Antibody substitutions against a GIY-YIG nuclease family protein

The target is a GIY-YIG nuclease family protein from Pseudomonadota: MADPCTLYLVYVETRHTSHPDPSPDLVPLAPGLYLTESSRTRSQLYHALKRRLQPQRLLVAPLADEPKFKGMQAGALAWLRARAR

The starting antibody Fv, numbered sequentially along each chain, is: VH: DVQLQESGPSLVKPSQTLSLTCSVTGDPFFYDKWSWIRKFPGNRLEYMGFVRDEEHIYYNPSLKSRISITRDTSKNQYYLDLNSVTTEDTATYYCANYGPRYWGQGTLVTVSA VL: DIVLTQSPATLSVTPGNSVSLSCRASQSVANFLHWYQQKSHESPRLLIKYVSSLVSGIPSRFSGSGSGTDFTLSINSVETEDFGMYFCQQSLSKTLTFGGGTKLEIK

Structure prediction before any mutation:
Amino acid sequence: MADPCTLYLVYVETRHTSHPDPSPDLVPLAPGLYLTESSRTRSQLYHALKRRLQPQRLLVAPLADEPKFKGMQAGALAWLRARAR
Amino acid sequence: DVQLQESGPSLVKPSQTLSLTCSVTGDPFFYDKWSWIRKFPGNRLEYMGFVRDEEHIYYNPSLKSRISITRDTSKNQYYLDLNSVTTEDTATYYCANYGPRYWGQGTLVTVSA
Amino acid sequence: DIVLTQSPATLSVTPGNSVSLSCRASQSVANFLHWYQQKSHESPRLLIKYVSSLVSGIPSRFSGSGSGTDFTLSINSVETEDFGMYFCQQSLSKTLTFGGGTKLEIK
């Protein structure tokens, strides 16, 4: 059964502190860089992250396809493949 | 942060429907998937499923035709209905966000004649 | 379903000593392995996410390691508040699964 979600790339930079304390739904790629699936629109997700994390910099971008990686934290592709149906 | 609280009956008879409510407070806006998890006697945990903000759902295949998870966004509540229960459904039931990071305190539901 | 097998079932330790708890998966879960603590009459508390990332507020005596199918939770210099149940959990699949738990108790 298909999950009607959009895949997002998220970059988060917070002032003075290391990193957000994300749930397991926010899959780390590198410091400050994440993948997530959400049924929310780009604007909804952006405002949710902004409110929760109060970042100095925030980027939220929908992805059309599975990204390619080199040198990222392990597991993100396996995670994506487990949800591709 | 988010707080979750289960409510509902602690005793249900076999063949009836087990119905529970989870009330969500604090700042839940970030989280879009809301789950039920149960812990059987003997400490086995079973993930039951989730509902999203738009009422899209996922159910553990082992519970497929017996489970319903729904939500009422106006009340910040979501619900578990488990049909046709037996004594094997006796467990502590938790509501939780997906992950999970935040858990309710749990409610013991006993299924007994 | 992905089965997680924890060992030992019970681990007795004197406070101040260090311990390691094992979690083995029936198939690779990549790095999608998390650890929870549950004390009597409490809800589970997330300790470590993604194998080794310590959750904010959790003491640094807790650490995690492993990959694929074999994972370890380590507690350096166990304190009296650490006694209780420990569960591993995988999030690679949509159906989340938990290990059977290890009870950490005072020797």

The structures and effects described here are computed by a structural model, and none has been checked by experiment.

1. Q: In the starting design, heavy-chain R101 grazes target D21, while light-chain Y50 rests against target P24 and P28 and hydrogen-bonds to the P24 backbone. What does heavy-chain R101K/light-chain Y50I do? A: It is predicted to diminish binding, so the starting design remains the running best. The lysine forms a salt bridge with target D21, but the isoleucine only brushes target Q73. Losing the tyrosine's contacts may outweigh the new bridge.

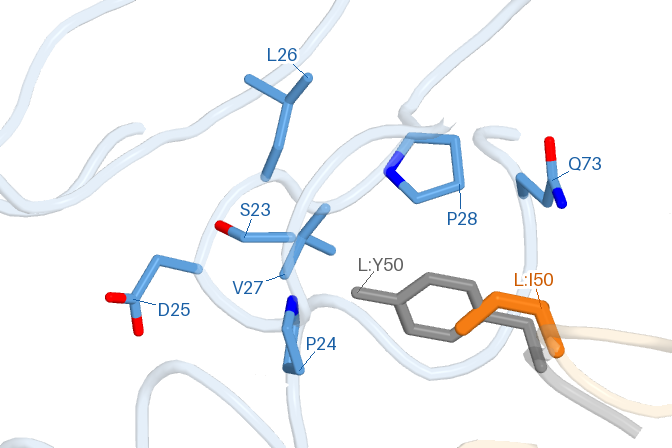
Light-chain Y50I near target P24, P28 and Q73, with the old side chain gray, the new one orange and target residues blue. Throughout, dashed lines are the polar contacts of just the one model drawn; the description keeps to bonds found in a majority of the models.

2. Q: Light-chain S93 just reaches target R83. How does S93K fare? A: The modelled interaction gets weaker. The lysine finds no lasting partner, and neighbouring light-chain L92 loses its backbone hydrogen bond to target R83. A positive charge may be unwelcome near that arginine.

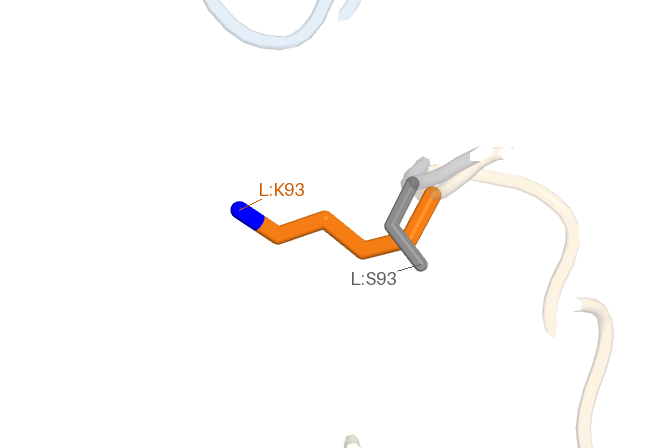
Light-chain S93K, with no target residue close enough to be drawn.

3. Q: Heavy-chain K33 forms a salt bridge with target D25, and light-chain F32 lies against target V27, G75 and W79. What follows from heavy-chain K33M/light-chain F32L? A: Predicted binding is diminished. Uncharged methionine cannot keep the bridge, and the smaller leucine no longer reaches target V27. Either loss could be responsible.

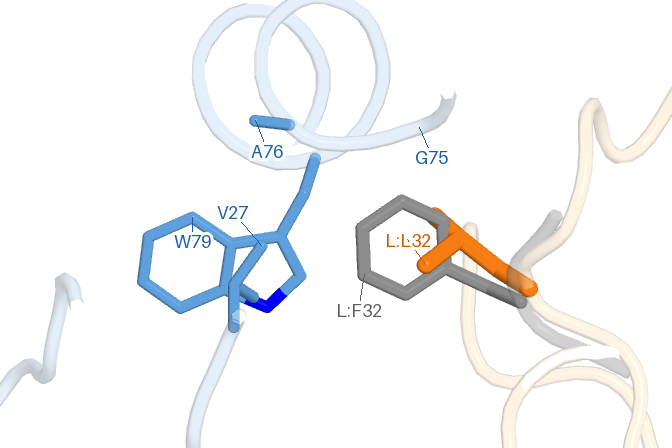
Light-chain F32L beside target V27, G75 and W79.

4. Q: Heavy-chain F30 sits against A48, L49 and R52 on a target helix, and light-chain S93 skims target R83. What about heavy-chain F30L/light-chain S93D? A: The modelled interaction gets much weaker. The model cannot place this antibody reliably, so no contacts explain the drop or separate the substitutions.

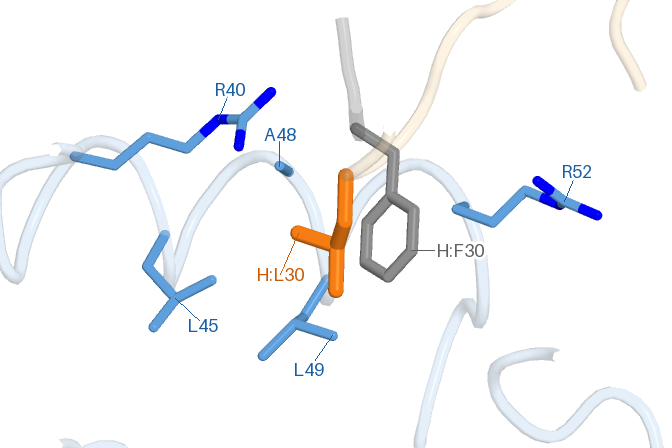
Heavy-chain F30L near target A48, L49 and R52.

5. Q: Light-chain L92 nestles against target A78, W79 and A82, and its backbone hydrogen-bonds to target R83. What happens with L92P? A: This is predicted to diminish binding sharply, and no dependable binding arrangement emerges. Proline has less hydrophobic reach than leucine and constrains the backbone, so it could plausibly disturb both kinds of contact.

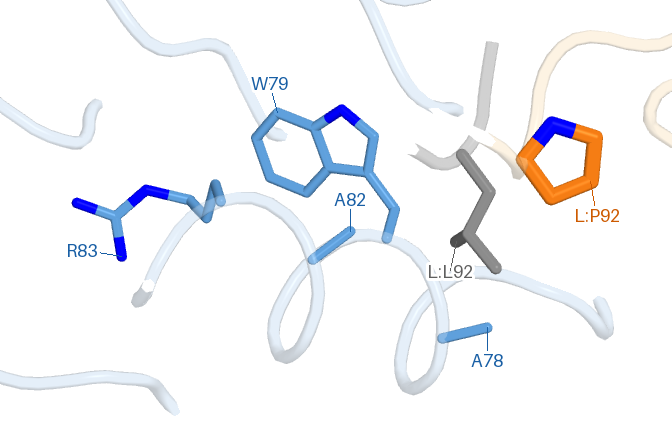
Light-chain L92P near target A78, W79, A82 and R83.

6. Q: Heavy-chain Y98, in CDR-H3, presses against target D25. What is the effect of Y98G? A: It is predicted to boost binding greatly, and this candidate becomes the running best. Glycine only skims target S23, P24 and D25, but other contacts improve. Heavy-chain D32 moves away from the like-charged target D25 and hydrogen-bonds to the target S39 backbone, while heavy-chain R52 and H56 reach target C5. The bulky ring probably kept the surfaces from settling together.

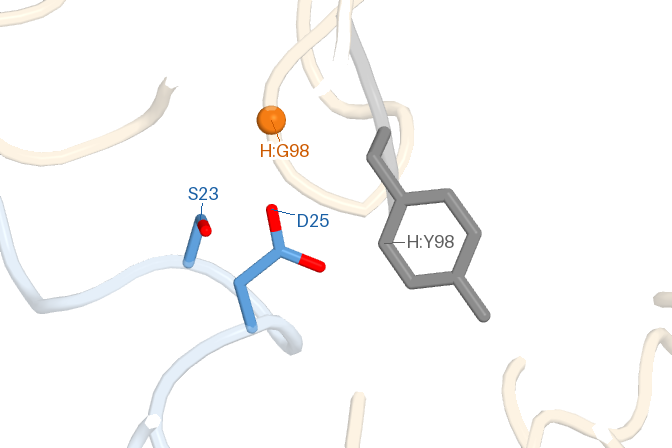
Heavy-chain Y98G near target S23 and D25, with the old binder laid onto the new pose.

7. Q: With Y98G carried forward, heavy-chain D53 lightly touches target S39, and heavy-chain G99 brushes target P24 and D25. How does heavy-chain D53N/G99K compare? A: Modelled binding falls steeply, and the antibody's position becomes uncertain. A long side chain might crowd the target loop, but the loss of the aspartate's charge could also matter.

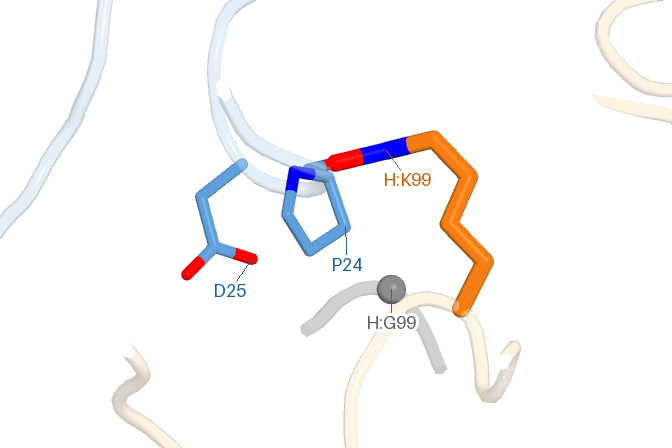
Heavy-chain G99K near target P24 and D25.

8. Q: Heavy-chain F29 covers target A48, L49 and R52, while light-chain Y50 meets target P24 and P28 and bonds to the P24 backbone. What does heavy-chain F29L/light-chain Y50F bring? A: The modelled interaction becomes far weaker. Leucine keeps target R52 and makes a backbone hydrogen bond to target R40, but gives up A48 and L49. Phenylalanine keeps the proline contacts but has no hydroxyl to bond with. These conservative changes each remove something, and their shares of the cost are unknown.

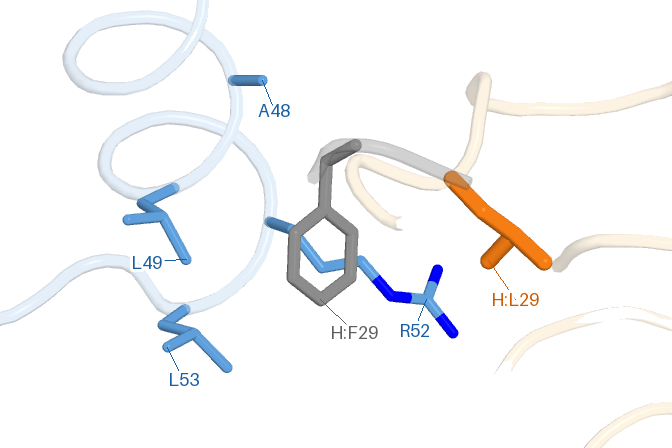
Heavy-chain F29L beside target A48, L49, R52 and L53.

9. Q: Light-chain Y50 offers the target's P24 and P28 a ring, and the P24 backbone a hydroxyl. What happens with Y50Q alone? A: The substitution is predicted to diminish binding. Glutamine hydrogen-bonds to the backbone of target P24 and L26, but the packing against the prolines disappears. Aromatic rings suit proline's flat face, and polar bonds apparently do not make up for that fit.

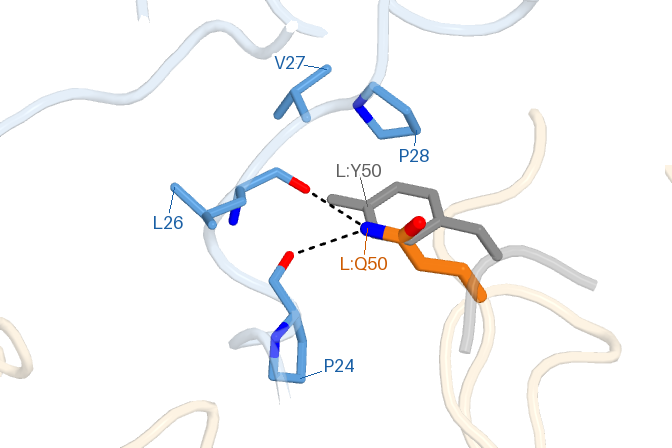
Light-chain Y50Q near target P24, L26 and P28.

10. Q: Heavy-chain R52 lies along target C5 and S39, and light-chain L92 contacts target A78, W79 and R83. How does heavy-chain R52I/light-chain L92Y do? A: A large loss of binding is predicted, with no trustworthy placement of the antibody. Tyrosine may be too bulky against the target helix, or isoleucine too short to replace arginine, but neither idea can be checked here.

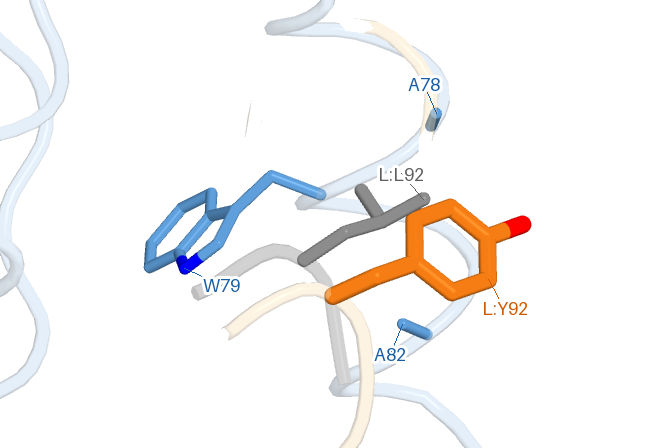
Light-chain L92Y near target A78, W79 and A82.

11. Q: Light-chain L92 sits against target A78 and W79, with its backbone bonded to target R83. What does L92K do by itself? A: The modelled interaction gets much weaker. Lysine only grazes target A78 and A82, and the W79 contact and R83 bond are gone. Together with the proline result, this suggests that the patch suits leucine's branched, nonpolar shape.

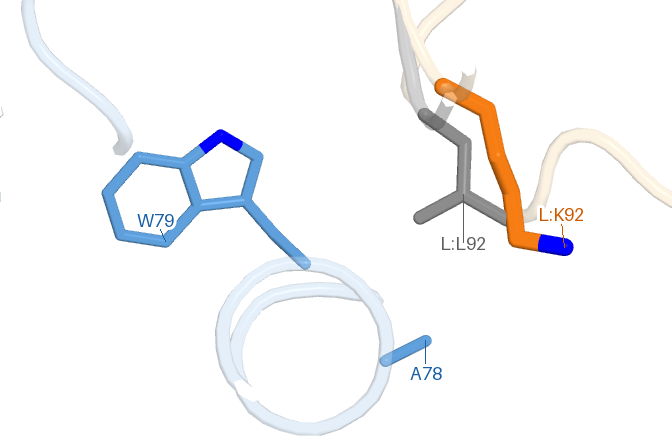
Light-chain L92K near target A78 and W79.

12. Q: Heavy-chain F29 rests on target A48, L49 and R52, and heavy-chain G99 lies just within reach of target P24 and D25. What comes of heavy-chain F29G/G99R? A: It is predicted to diminish binding heavily. Glycine makes only a backbone hydrogen bond to target R40. Arginine contacts target P24 and forms a salt bridge with D25, but heavy-chain K33 loses its own bridge to that residue. The pair seems to trade one bridge for another while abandoning the helix contact.

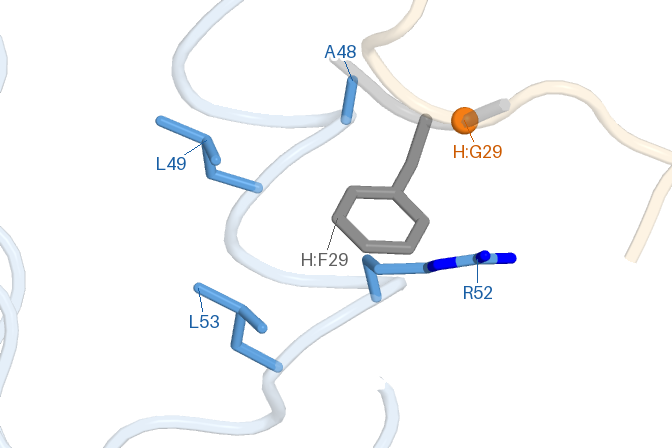
Heavy-chain F29G beside target A48, L49, R52 and L53.

13. Q: Heavy-chain Y31 leans on target S23, and light-chain S56 has a backbone hydrogen bond to target D21. What about heavy-chain Y31K/light-chain S56P? A: Predicted binding drops markedly. The lysine ends up near target R51, where like charges should repel. Proline, which has no backbone NH to donate, loses the bond to target D21. Both changes may contribute.

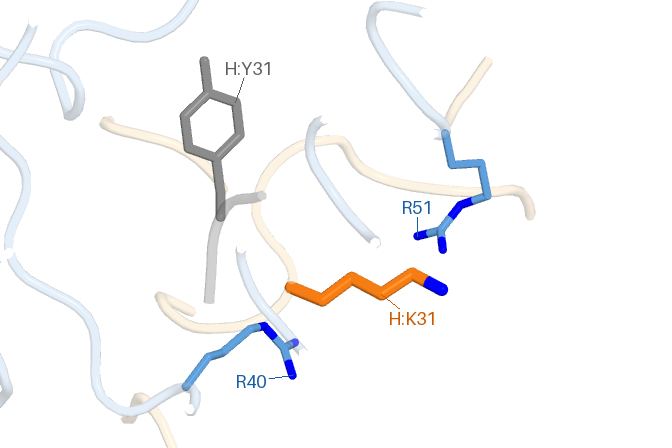
Heavy-chain Y31K near target R40 and R51, with the old binder laid onto the new pose.

14. Q: Light-chain F32 touches target V27, G75 and W79, and light-chain Y50 engages target P24 and P28. What results from light-chain F32M/Y50P? A: The modelled interaction is much weaker. Methionine retains only target V27, and proline only target P28. Removing both rings probably leaves too much of this largely nonpolar surface uncovered.

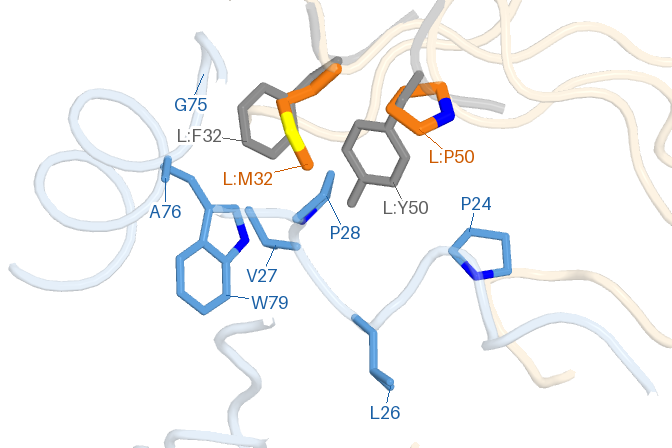
Light-chain F32M/Y50P near target P24, V27, P28, G75 and W79.

15. Q: Heavy-chain Y31 lies against target S23. What changes with Y31F? A: Predicted binding is essentially unchanged, and the running best keeps its tyrosine. The ring now meets target R52, and heavy-chain R101 comes near that like charge. The hydroxyl appears dispensable in this setting.

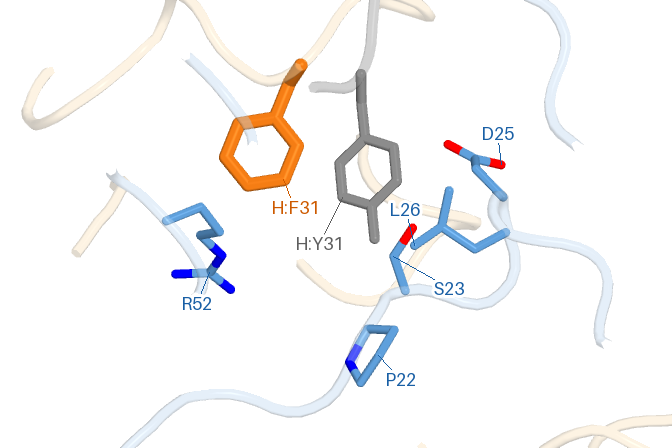
Heavy-chain Y31F near target S23, D25, L26 and R52.

16. Q: Heavy-chain D27 has no persistent partner in the running best, and heavy-chain Y31 touches target S23. How does heavy-chain D27W/Y31S fare? A: The pair is predicted to diminish binding. Tryptophan only brushes target R40 and R51, and serine hydrogen-bonds to target D25. Light-chain L92 also loses its bond to target R83. Giving up the ring at heavy-chain 31 may cost something, as may removing an acid near the target's arginines.

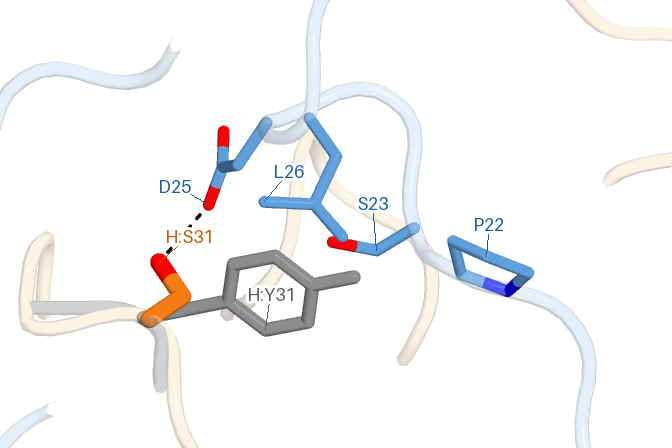
Heavy-chain Y31S near target S23, D25 and L26.

17. Q: Heavy-chain D32 hydrogen-bonds to target S38 and S39, while heavy-chain F50 makes no regular target contact. What does heavy-chain D32N/F50L do? A: Modelled binding becomes far weaker, and the complex cannot be reliably arranged. Asparagine may accept the serines' hydrogen bonds less well than aspartate, or the phenylalanine may support the antibody's own structure. Both explanations are tentative.

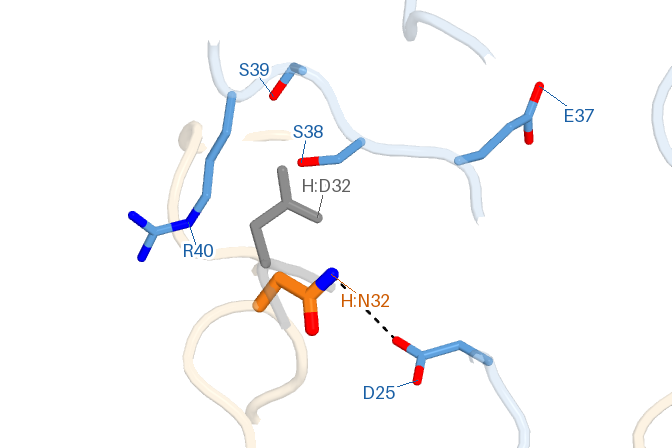
Heavy-chain D32N near target D25, S38, S39 and R40.

18. Q: Heavy-chain F30 rests against target L49 and R52, and light-chain A30 just meets target G75. What is the effect of heavy-chain F30I/light-chain A30Y? A: It is predicted to boost binding, and this candidate becomes the running best. Isoleucine fits against target A48 and R52, while tyrosine spreads over target A74, G75 and A78. Light-chain N31 loses its bond to the target A74 backbone, and heavy-chain K33 nears the like-charged target R83. Covering those small target residues with a ring is a plausible gain, though neither substitution was tried alone.

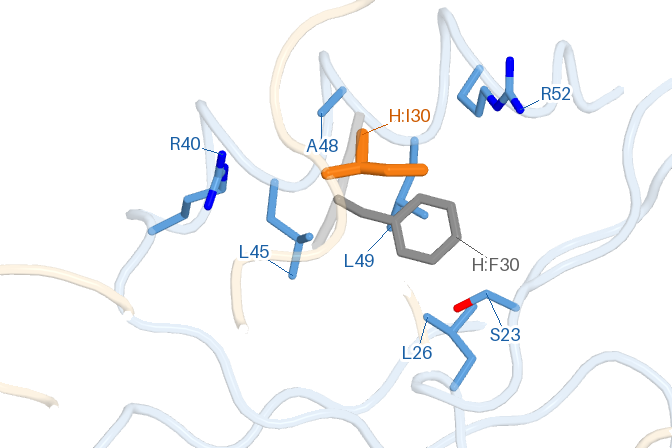
Heavy-chain F30I near target A48, L49 and R52.

The best design overall carries heavy-chain F30I/Y98G and light-chain A30Y, and is predicted to bind far more strongly than the starting design: VH: DVQLQESGPSLVKPSQTLSLTCSVTGDPFIYDKWSWIRKFPGNRLEYMGFVRDEEHIYYNPSLKSRISITRDTSKNQYYLDLNSVTTEDTATYYCANGGPRYWGQGTLVTVSA VL: DIVLTQSPATLSVTPGNSVSLSCRASQSVYNFLHWYQQKSHESPRLLIKYVSSLVSGIPSRFSGSGSGTDFTLSINSVETEDFGMYFCQQSLSKTLTFGGGTKLEIK

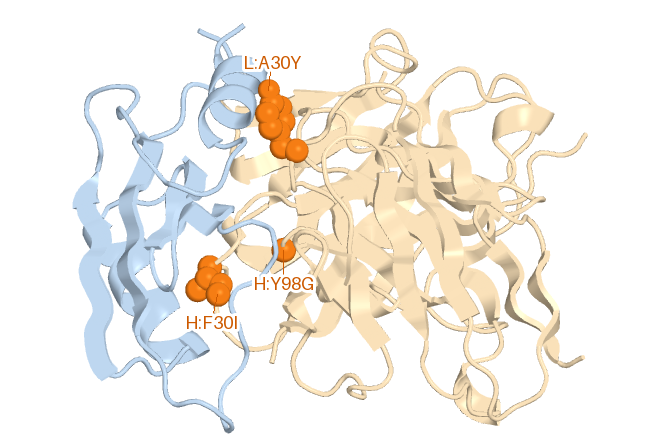
The whole final complex, with the target pale blue, the binder pale orange and the side chains that differ from the start as orange spheres.

What does this target want from a binder? The predictions favor close nonpolar cover of its prolines and helices. Light-chain Y50 gives target P24 and P28 a ring and the P24 backbone a hydrogen bond. Light-chain L92 gives target A78 and W79 a branched aliphatic side chain and bonds to R83 through its backbone. With evidence only from paired substitutions, the predictions also favor rings at light-chain 30 and 32, over target A74, G75, A78, V27 and W79, phenylalanine at heavy-chain 29, and isoleucine at heavy-chain 30, against target A48 and R52. Either tyrosine or phenylalanine appears to serve at heavy-chain 31.

Near target S23 to D25, the model favors room. Glycine at heavy-chain 98 brings the one large predicted gain, and in the final design the backbones of heavy-chain G98 and G99 hydrogen-bond to target S23 and D25. The favored design also keeps heavy-chain K33 paired with target D25, heavy-chain D32 bonded to target S38 and S39, and heavy-chain R52 against target C5, E37 and S39.

The predictions argue against bulk at heavy-chain 98 and probably 99, against proline or lysine at light-chain 92, and against adding lysines near target R51 or R83. They also discourage giving up a well-fitted ring in exchange for a new hydrogen bond or salt bridge.